How does a binder grip a surface where oily side chains lie among charged ones? This site on an HTH cro/C1-type domain-containing protein mixes both across its helices and loops, so a nanobody must cover nonpolar patches without stranding charges away from water.

Target: MTLSIDARALVIESIQDGLAQGTLEIGEAVRRLRVEVTGLHQSQFAKMCKISVRTLVHIEHGEGNQTLKSLNSVFRPFGLKMGVVRIRRDFS

Starting nanobody: EVQLVESGGGLVQPGRSLTLSCAASGFTVILNVMGWYRQAPGKQRELVAAILFQAIEYADSVKGRFTISRDNAKNSIYLQMNSLRPEDTALYYCAARGIFSKEYYWGQGTQVTVSS

In silico complex, binder last:
Amino acid sequence: MTLSIDARALVIESIQDGLAQGTLEIGEAVRRLRVEVTGLHQSQFAKMCKISVRTLVHIEHGEGNQTLKSLNSVFRPFGLKMGVVRIRRDFS
Amino acid sequence: EVQLVESGGGLVQPGRSLTLSCAASGFTVILNVMGWYRQAPGKQRELVAAILFQAIEYADSVKGRFTISRDNAKNSIYLQMNSLRPEDTALYYCAARGIFSKEYYWGQGTQVTVSS
């Protein structure tokens, strides 16, 4: 079932929220952006992001140490980039 | 510096086909919502087709007859219009917006006239 064009913007926001809250890992976020937002196969998505298919596969699987440049290449099409968030400290 | 340049309009007989093109500059078509709108005399501008990544939407009146497509290398979109009818007569606009924006940038339009 294919999401509407406007619903895809909401999916991007949901993925961003999961990343910011630490409840969604980067590899899974990238896979969801590819599958749920673009609908592209890995070869098509890698070409769009200007990275190799191998790099994309490693990113999606959470493997190895990927560069900030390669991660930003994946997020830029969605209006996102890597950044930092405040660590939540629990006091009781 | 966002520019959209439509071409391919003309006068055609009912039942014939026509292909509209829109060349975009100042942004990348695959990263944005791209669409075709049309406006007939005395009517409001209406959506004909829109595309974002692999998502495509058509107005009910054109489903099965019109096909929107994108060529990323040429930074262009197209509208293949088959089985044209007199009611398809309108000024056709190429339009673009960001994924999170509701405001479109508009081309100048290309006239399509379908008549005997």
């Amino acid at each position: 079932m294919t999401l509407s064009i406007d619903a895809r913007a909401l999916v991007i926001e949901s993925i961003q929220d999961g990343l910011a809250q630490g409840t969604l890992e980067i590899g899974e976020a990238v896979r969801r952006l590819r599958v749920e937002v673009t609908g592209l196969h890995q070869s098509q998505f890698a070409k769009m992001c200007k990275i190799s298919v191998r790099t994309l596969v490693h990113i999606e699987h959470g493997e190895g140490n990927q560069t900030l440049k390669s991660l930003n290449s994946v997020f830029r099409p969605f209006g996102l980039k890597m950044g930092v968030v405040r660590i939540r400290r629990d006091f009781s | 510096e966002v520019q959209l340049v439509e071409s391919g309009g003309g006068l055609v007989q009912p039942g014939r086909s026509l292909t509209l093109s829109c060349a975009a500059s100042g942004f990348t078509v695959i990263l944005n919502v791209m669409g075709w709108y049309r406006q007939a005399p005395g009517k409001q501008r209406e959506l004909v087709a829109a595309i974002l990544f692999q998502a495509i939407e058509y107005a009910d009146s054109v489903k099965g007859r019109f096909t929107i497509s994108r060529d990323n290398a040429k930074n262009s979109i197209y509208l293949q219009m088959n089985s044209l009818r007199p009611e398809d007569t309108a000024l056709y606009y190429c339009a673009a917006r960001g994924i999170f924006s509701k405001e479109y940038y508009w081309g100048q339009g290309t006239q399509v006239t379908v008549s005997s």

All structures and outcomes here are computed rather than measured, and real binding may differ. Numbering is sequential along each chain, not by an antibody scheme. Each variant mutates the baseline, the best binder so far, which is initially the starting nanobody.

## Variant 1

With histidine in place of Phe53 and phenylalanine in place of Arg97, how does the binder compare with the baseline?

Prediction: It binds far worse. Phe53, in CDR2, lies against the target's Val37, Thr38, Met48 and Phe78, while Arg97, in CDR3, forms a salt bridge with target Asp6. The variant has no reliable placement on the target, and either mutation could be responsible.

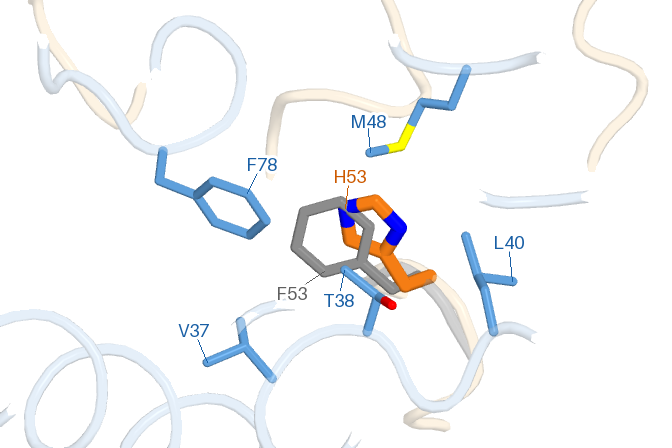
Histidine (orange) in place of Phe53 (gray), laid onto the baseline pose, with target Val37, Thr38, Leu40, Met48 and Phe78 in blue. In every panel, a dashed line is a polar contact in that particular model; the text goes by what most predictions agree on, which may be fewer bonds.

## Variant 2

Does tyrosine in place of Arg97 do anything to binding at all?

Prediction: Yes, it weakens it greatly. No dependable complex emerges. Tyrosine has no positive charge to offer target Asp6, which suggests that the salt bridge helps anchor this baseline.

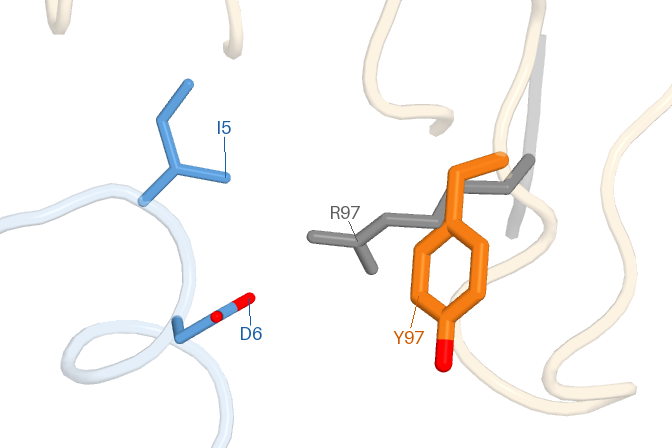
Tyrosine in place of Arg97, laid onto the baseline pose, near target Ile5 and Asp6.

## Variant 3

Does leucine in place of Glu57 compromise recognition of the target?

Prediction: Yes, severely. Glu57, in CDR2, rests against target Ile5 and hydrogen-bonds to its backbone. The variant's position is uncertain, plausibly because leucine can supply nonpolar contact but cannot accept that bond.

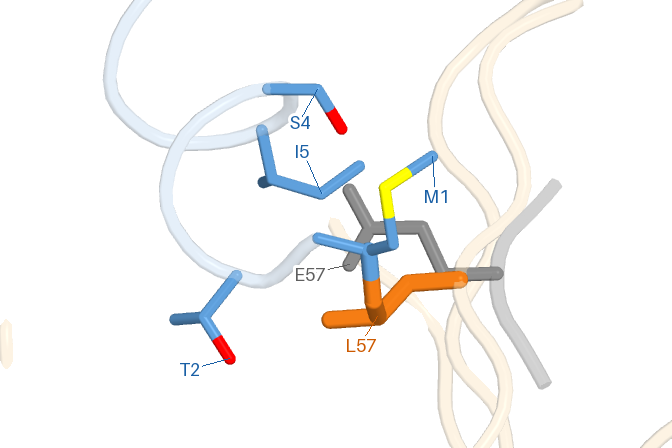
Leucine in place of Glu57, near target Met1, Thr2, Ser4 and Ile5.

## Variant 4

Suppose the binder has serine in place of Gln54. Is that an upgrade for binding?

Prediction: No, more of a wash. This CDR2 position keeps its backbone-to-backbone hydrogen bond with target Thr38. Serine gives up contact with target Leu40 but adds a hydrogen bond to the Thr38 backbone, apparently an even trade. The baseline keeps glutamine.

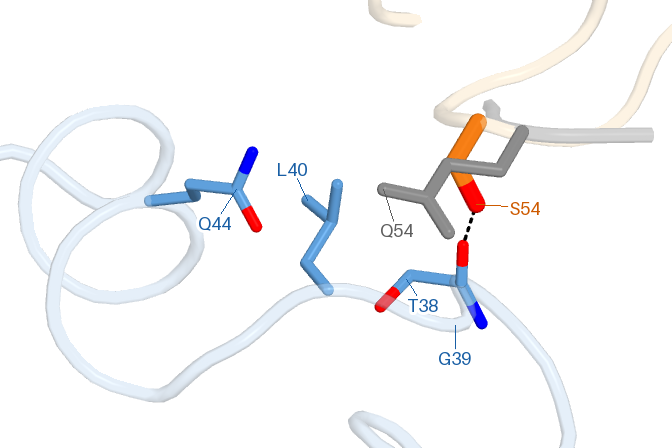
Serine in place of Gln54, near target Thr38, Gly39, Leu40 and Gln44.

## Variant 5

Is this binder improved by tyrosine in place of Phe100?

Prediction: It appears not; binding stays about the same. Either ring at this CDR3 position covers target Ala9 and Ile12. Tyrosine loses contact with target Glu13 and hydrogen-bonds to the backbone of target Phe78. That bond may only repay the cost of taking a hydroxyl out of water, and the mutation is not kept.

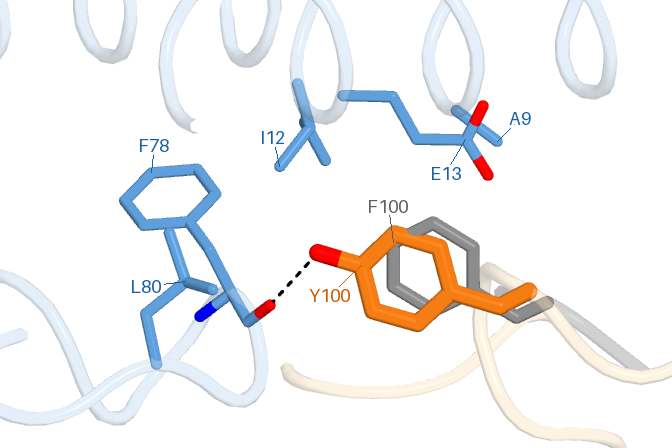
Tyrosine in place of Phe100, near target Ala9, Ile12, Glu13 and Phe78.

## Variant 6

If built, would a variant with aspartate in place of Leu52 beat the baseline at binding?

Prediction: Probably not; it falls short. Leu52, in CDR2, presses against target Ile5. With aspartate, the binder sits differently, and the new residue touches target Met1 and forms a salt bridge with target Arg8. The charge pair seems a poor substitute for the original hydrophobic fit.

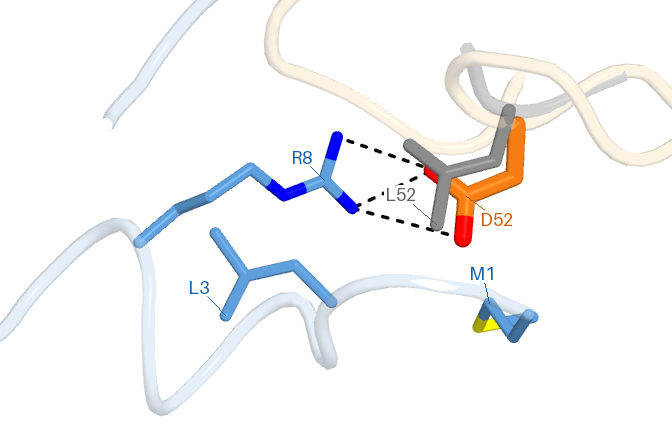
Aspartate in place of Leu52, with the old binder laid onto the new pose, near target Met1, Leu3 and Arg8.

## Variant 7

With serine in place of Gln54 and tyrosine in place of Arg97, how does binding compare with the baseline's?

Prediction: It is far weaker. No trustworthy arrangement is found. Since Ser54 alone is neutral and Tyr97 alone is very damaging, the likely cause is losing the salt bridge to target Asp6.

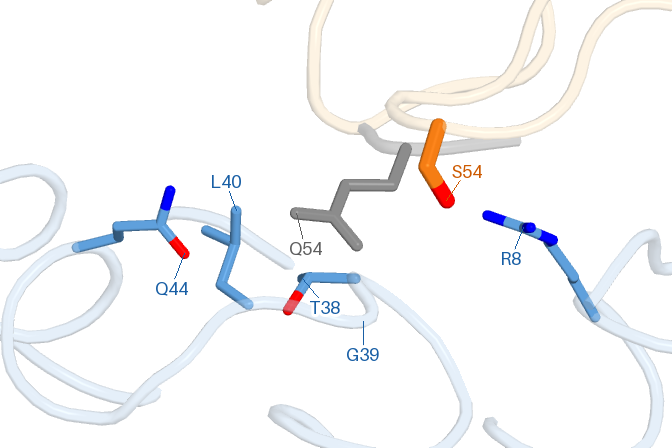
Serine in place of Gln54, near target Arg8, Thr38, Gly39, Leu40 and Gln44.

## Variant 8

Do phenylalanine in place of Ala50 and methionine in place of Ile51 affect binding at all?

Prediction: Yes, they weaken it. Both original CDR2 residues only graze target Ile5, and the variant cannot be placed with confidence. A ring replacing a methyl group might crowd the loop, but the effects of the two mutations cannot be separated.

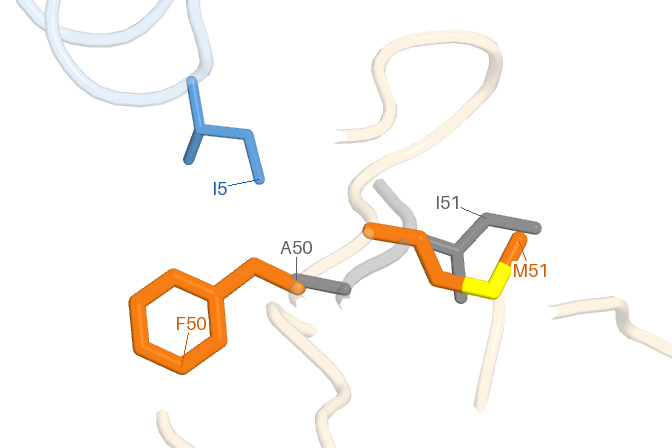
Phenylalanine in place of Ala50 and methionine in place of Ile51, near target Ile5.

## Variant 9

Do methionine in place of Ile30 and leucine in place of Phe100 compromise recognition?

Prediction: No, recognition improves. Met30, in CDR1, keeps the contact with target Met48, which the binder's Leu31 now reaches too. Leu100 still covers target Ala9 and Ile12 but leaves Glu13. A closer nonpolar fit at either patch could explain the gain, so neither mutation earns sole credit. Both enter the baseline.

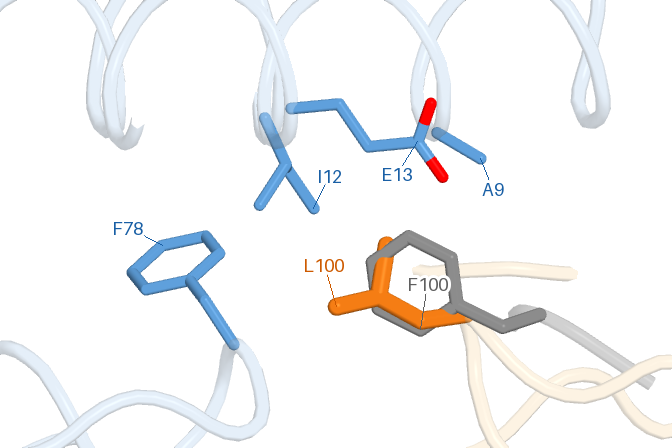
Leucine in place of Phe100, near target Ala9, Ile12, Glu13 and Phe78.

## Variant 10

Suppose phenylalanine goes in place of Leu31. Is that an upgrade for binding?

Prediction: Yes, an upgrade. This CDR1 position touches target Met48 and Pro77 before and after. Aromatic faces often pair well with methionine sulfur and proline rings, so phenylalanine probably makes more of the same partners. Phe31 joins the baseline.

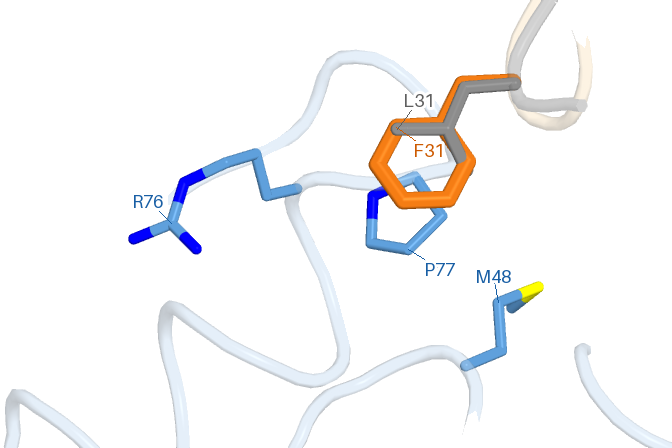
Phenylalanine in place of Leu31, near target Met48, Arg76 and Pro77.

## Variant 11

Is the binder improved by tyrosine in place of Ile51?

Prediction: It appears not; binding worsens. Like isoleucine, tyrosine hardly reaches target Ile5, and the binder's Gln54 loses its contact with target Leu40. The extra bulk may disturb CDR2 while adding nothing to the interface.

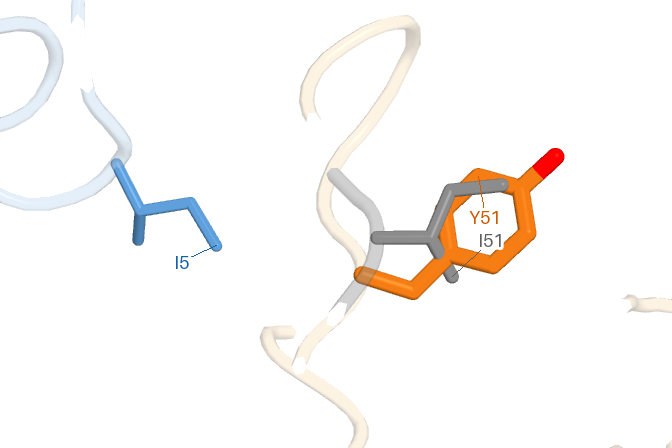
Tyrosine in place of Ile51, near target Ile5.

## Variant 12

Would a binder built with lysine in place of Leu52 bind better than the baseline?

Prediction: Probably not; it falls far short. Where leucine covers target Ile5, lysine yields no convincing complex. Together with the aspartate result, this suggests that a charge of either sign suits this hydrophobic spot poorly.

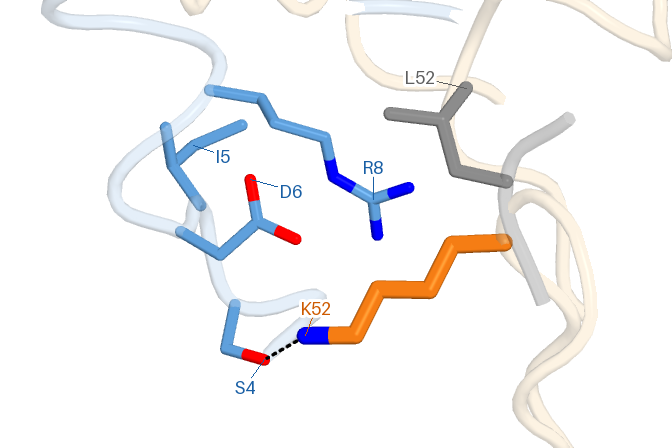
Lysine in place of Leu52, near target Ser4, Ile5, Asp6 and Arg8.

## Variant 13

With methionine in place of Ile99, how does the binder compare with the baseline?

Prediction: It binds worse. Ile99, in CDR3, sits on target Ala9 and Ile12. Methionine keeps Ile12 but trades Ala9 for target Phe78. A compact, branched side chain may fit this helix face better than a flexible one, which costs more to hold still.

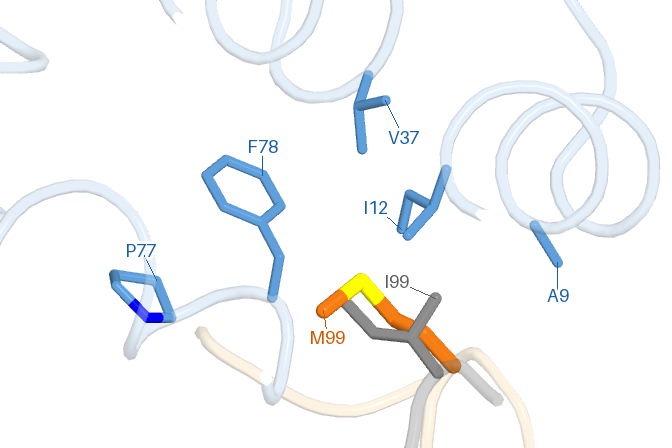
Methionine in place of Ile99, near target Ala9, Ile12, Val37, Pro77 and Phe78.

## Variant 14

Does valine in place of Phe31 make any difference to binding?

Prediction: Yes, it weakens it. Valine still reaches target Met48 and Pro77 but presumably covers them less fully than the ring does. The contact between binder Gln54 and target Leu40 also disappears.

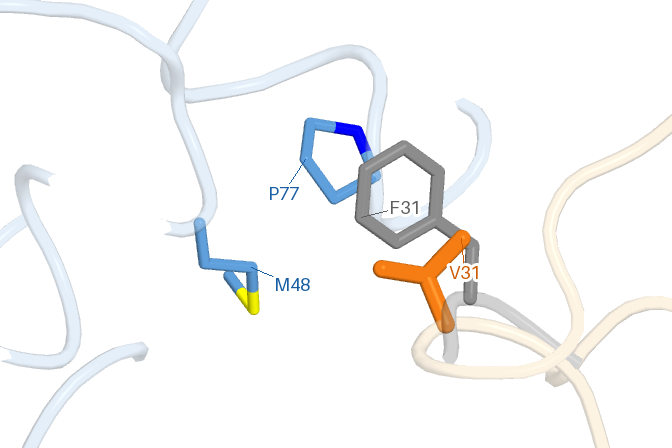
Valine in place of Phe31, near target Met48 and Pro77.

## Variant 15

Does phenylalanine in place of Leu52 compromise recognition of the target?

Prediction: No, recognition improves. The ring keeps target Ile5 and extends to Val37. Elsewhere, binder Ile99 gains target Phe78 and binder Leu100 gains target Glu13, while binder Phe53 releases target Val37 and Phe78, and binder Gln54 releases target Leu40. A larger, uncharged side chain seems to fill this patch well enough to outweigh those losses. Phe52 joins the baseline.

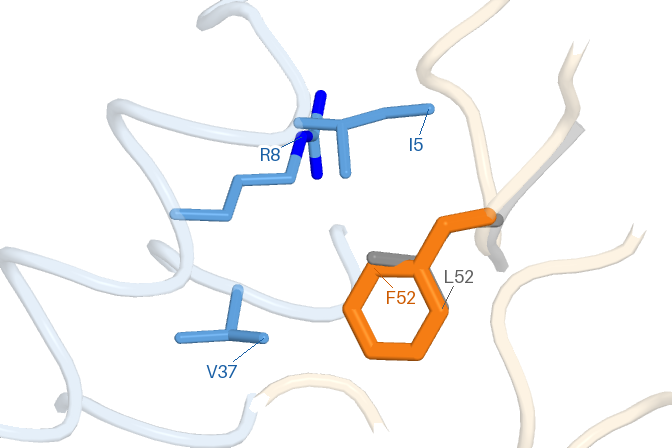
Phenylalanine in place of Leu52, near target Ile5, Arg8 and Val37.

## Variant 16

Suppose the binder has threonine in place of Phe31 and leucine in place of Ala50. Is that an upgrade for binding?

Prediction: No, it comes out about even. In this baseline, Phe31 touches target Arg76 as well as Met48 and Pro77, and threonine loses Arg76. Leu50 settles against target Ile5, which alanine only brushes. Binder Phe52 gains target Arg8, and binder Leu100 loses target Glu13. A gain at position 50 may offset a loss at 31, but neither mutation is tested alone, and neither is kept.

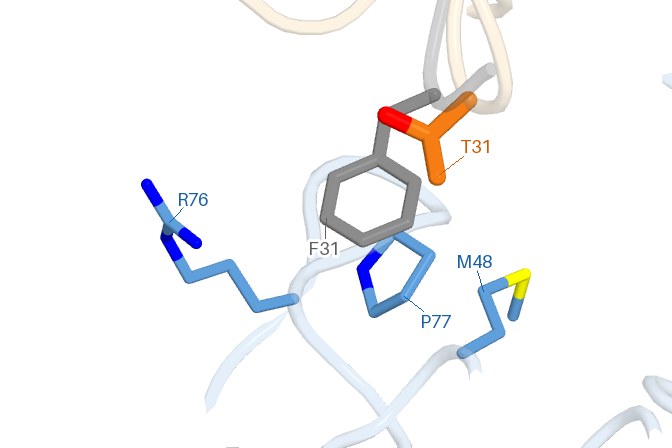
Threonine in place of Phe31, near target Met48, Arg76 and Pro77.

## What the target asks of a binder

The best design is variant 15, which carries Met30, Phe31, Phe52 and Leu100. It is predicted to bind far better than the starting nanobody, with moderate confidence in the modelled interface.

Final nanobody: EVQLVESGGGLVQPGRSLTLSCAASGFTVMFNVMGWYRQAPGKQRELVAAIFFQAIEYADSVKGRFTISRDNAKNSIYLQMNSLRPEDTALYYCAARGILSKEYYWGQGTQVTVSS

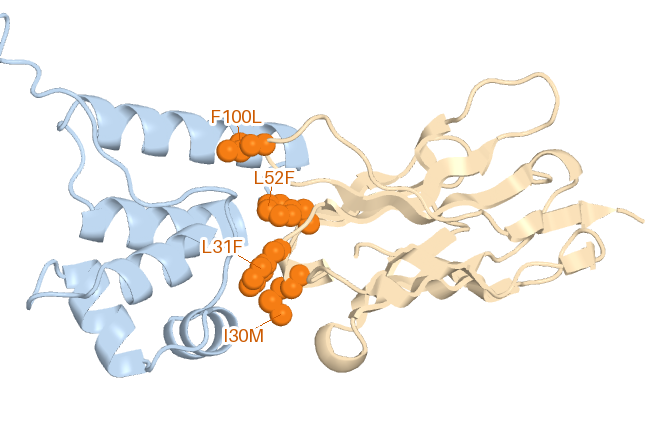
The final complex, with the target pale blue, the binder pale orange and the side chains that differ from the start as orange spheres.

The predictions favor a largely hydrophobic interface spread over all three CDRs. In CDR1, Met30 and an aromatic residue at 31 cover target Met48, with the ring also reaching Arg76 and Pro77. Binder Val33, Phe52 and Ala55 gather around target Ile5, and binder Phe53 lies against target Thr38, Leu40 and Met48. In CDR3, branched Ile99 and Leu100 cover target Ala9 and Ile12, although the benefit of Leu100 is seen only together with Met30.

The predictions also favor keeping the binder's Glu57, for its hydrogen bond to the target Ile5 backbone, and Arg97. Every variant lacking that arginine fares far worse, though its starting salt bridge with target Asp6 is not among the final contacts. Binder position 54 tolerates serine, but added hydrogen bonds there or at 100 bring no expected gain. The changes to avoid in the binder are a charge at 52, extra bulk at 51, flexible methionine at 99 and a smaller side chain at 31 on its own.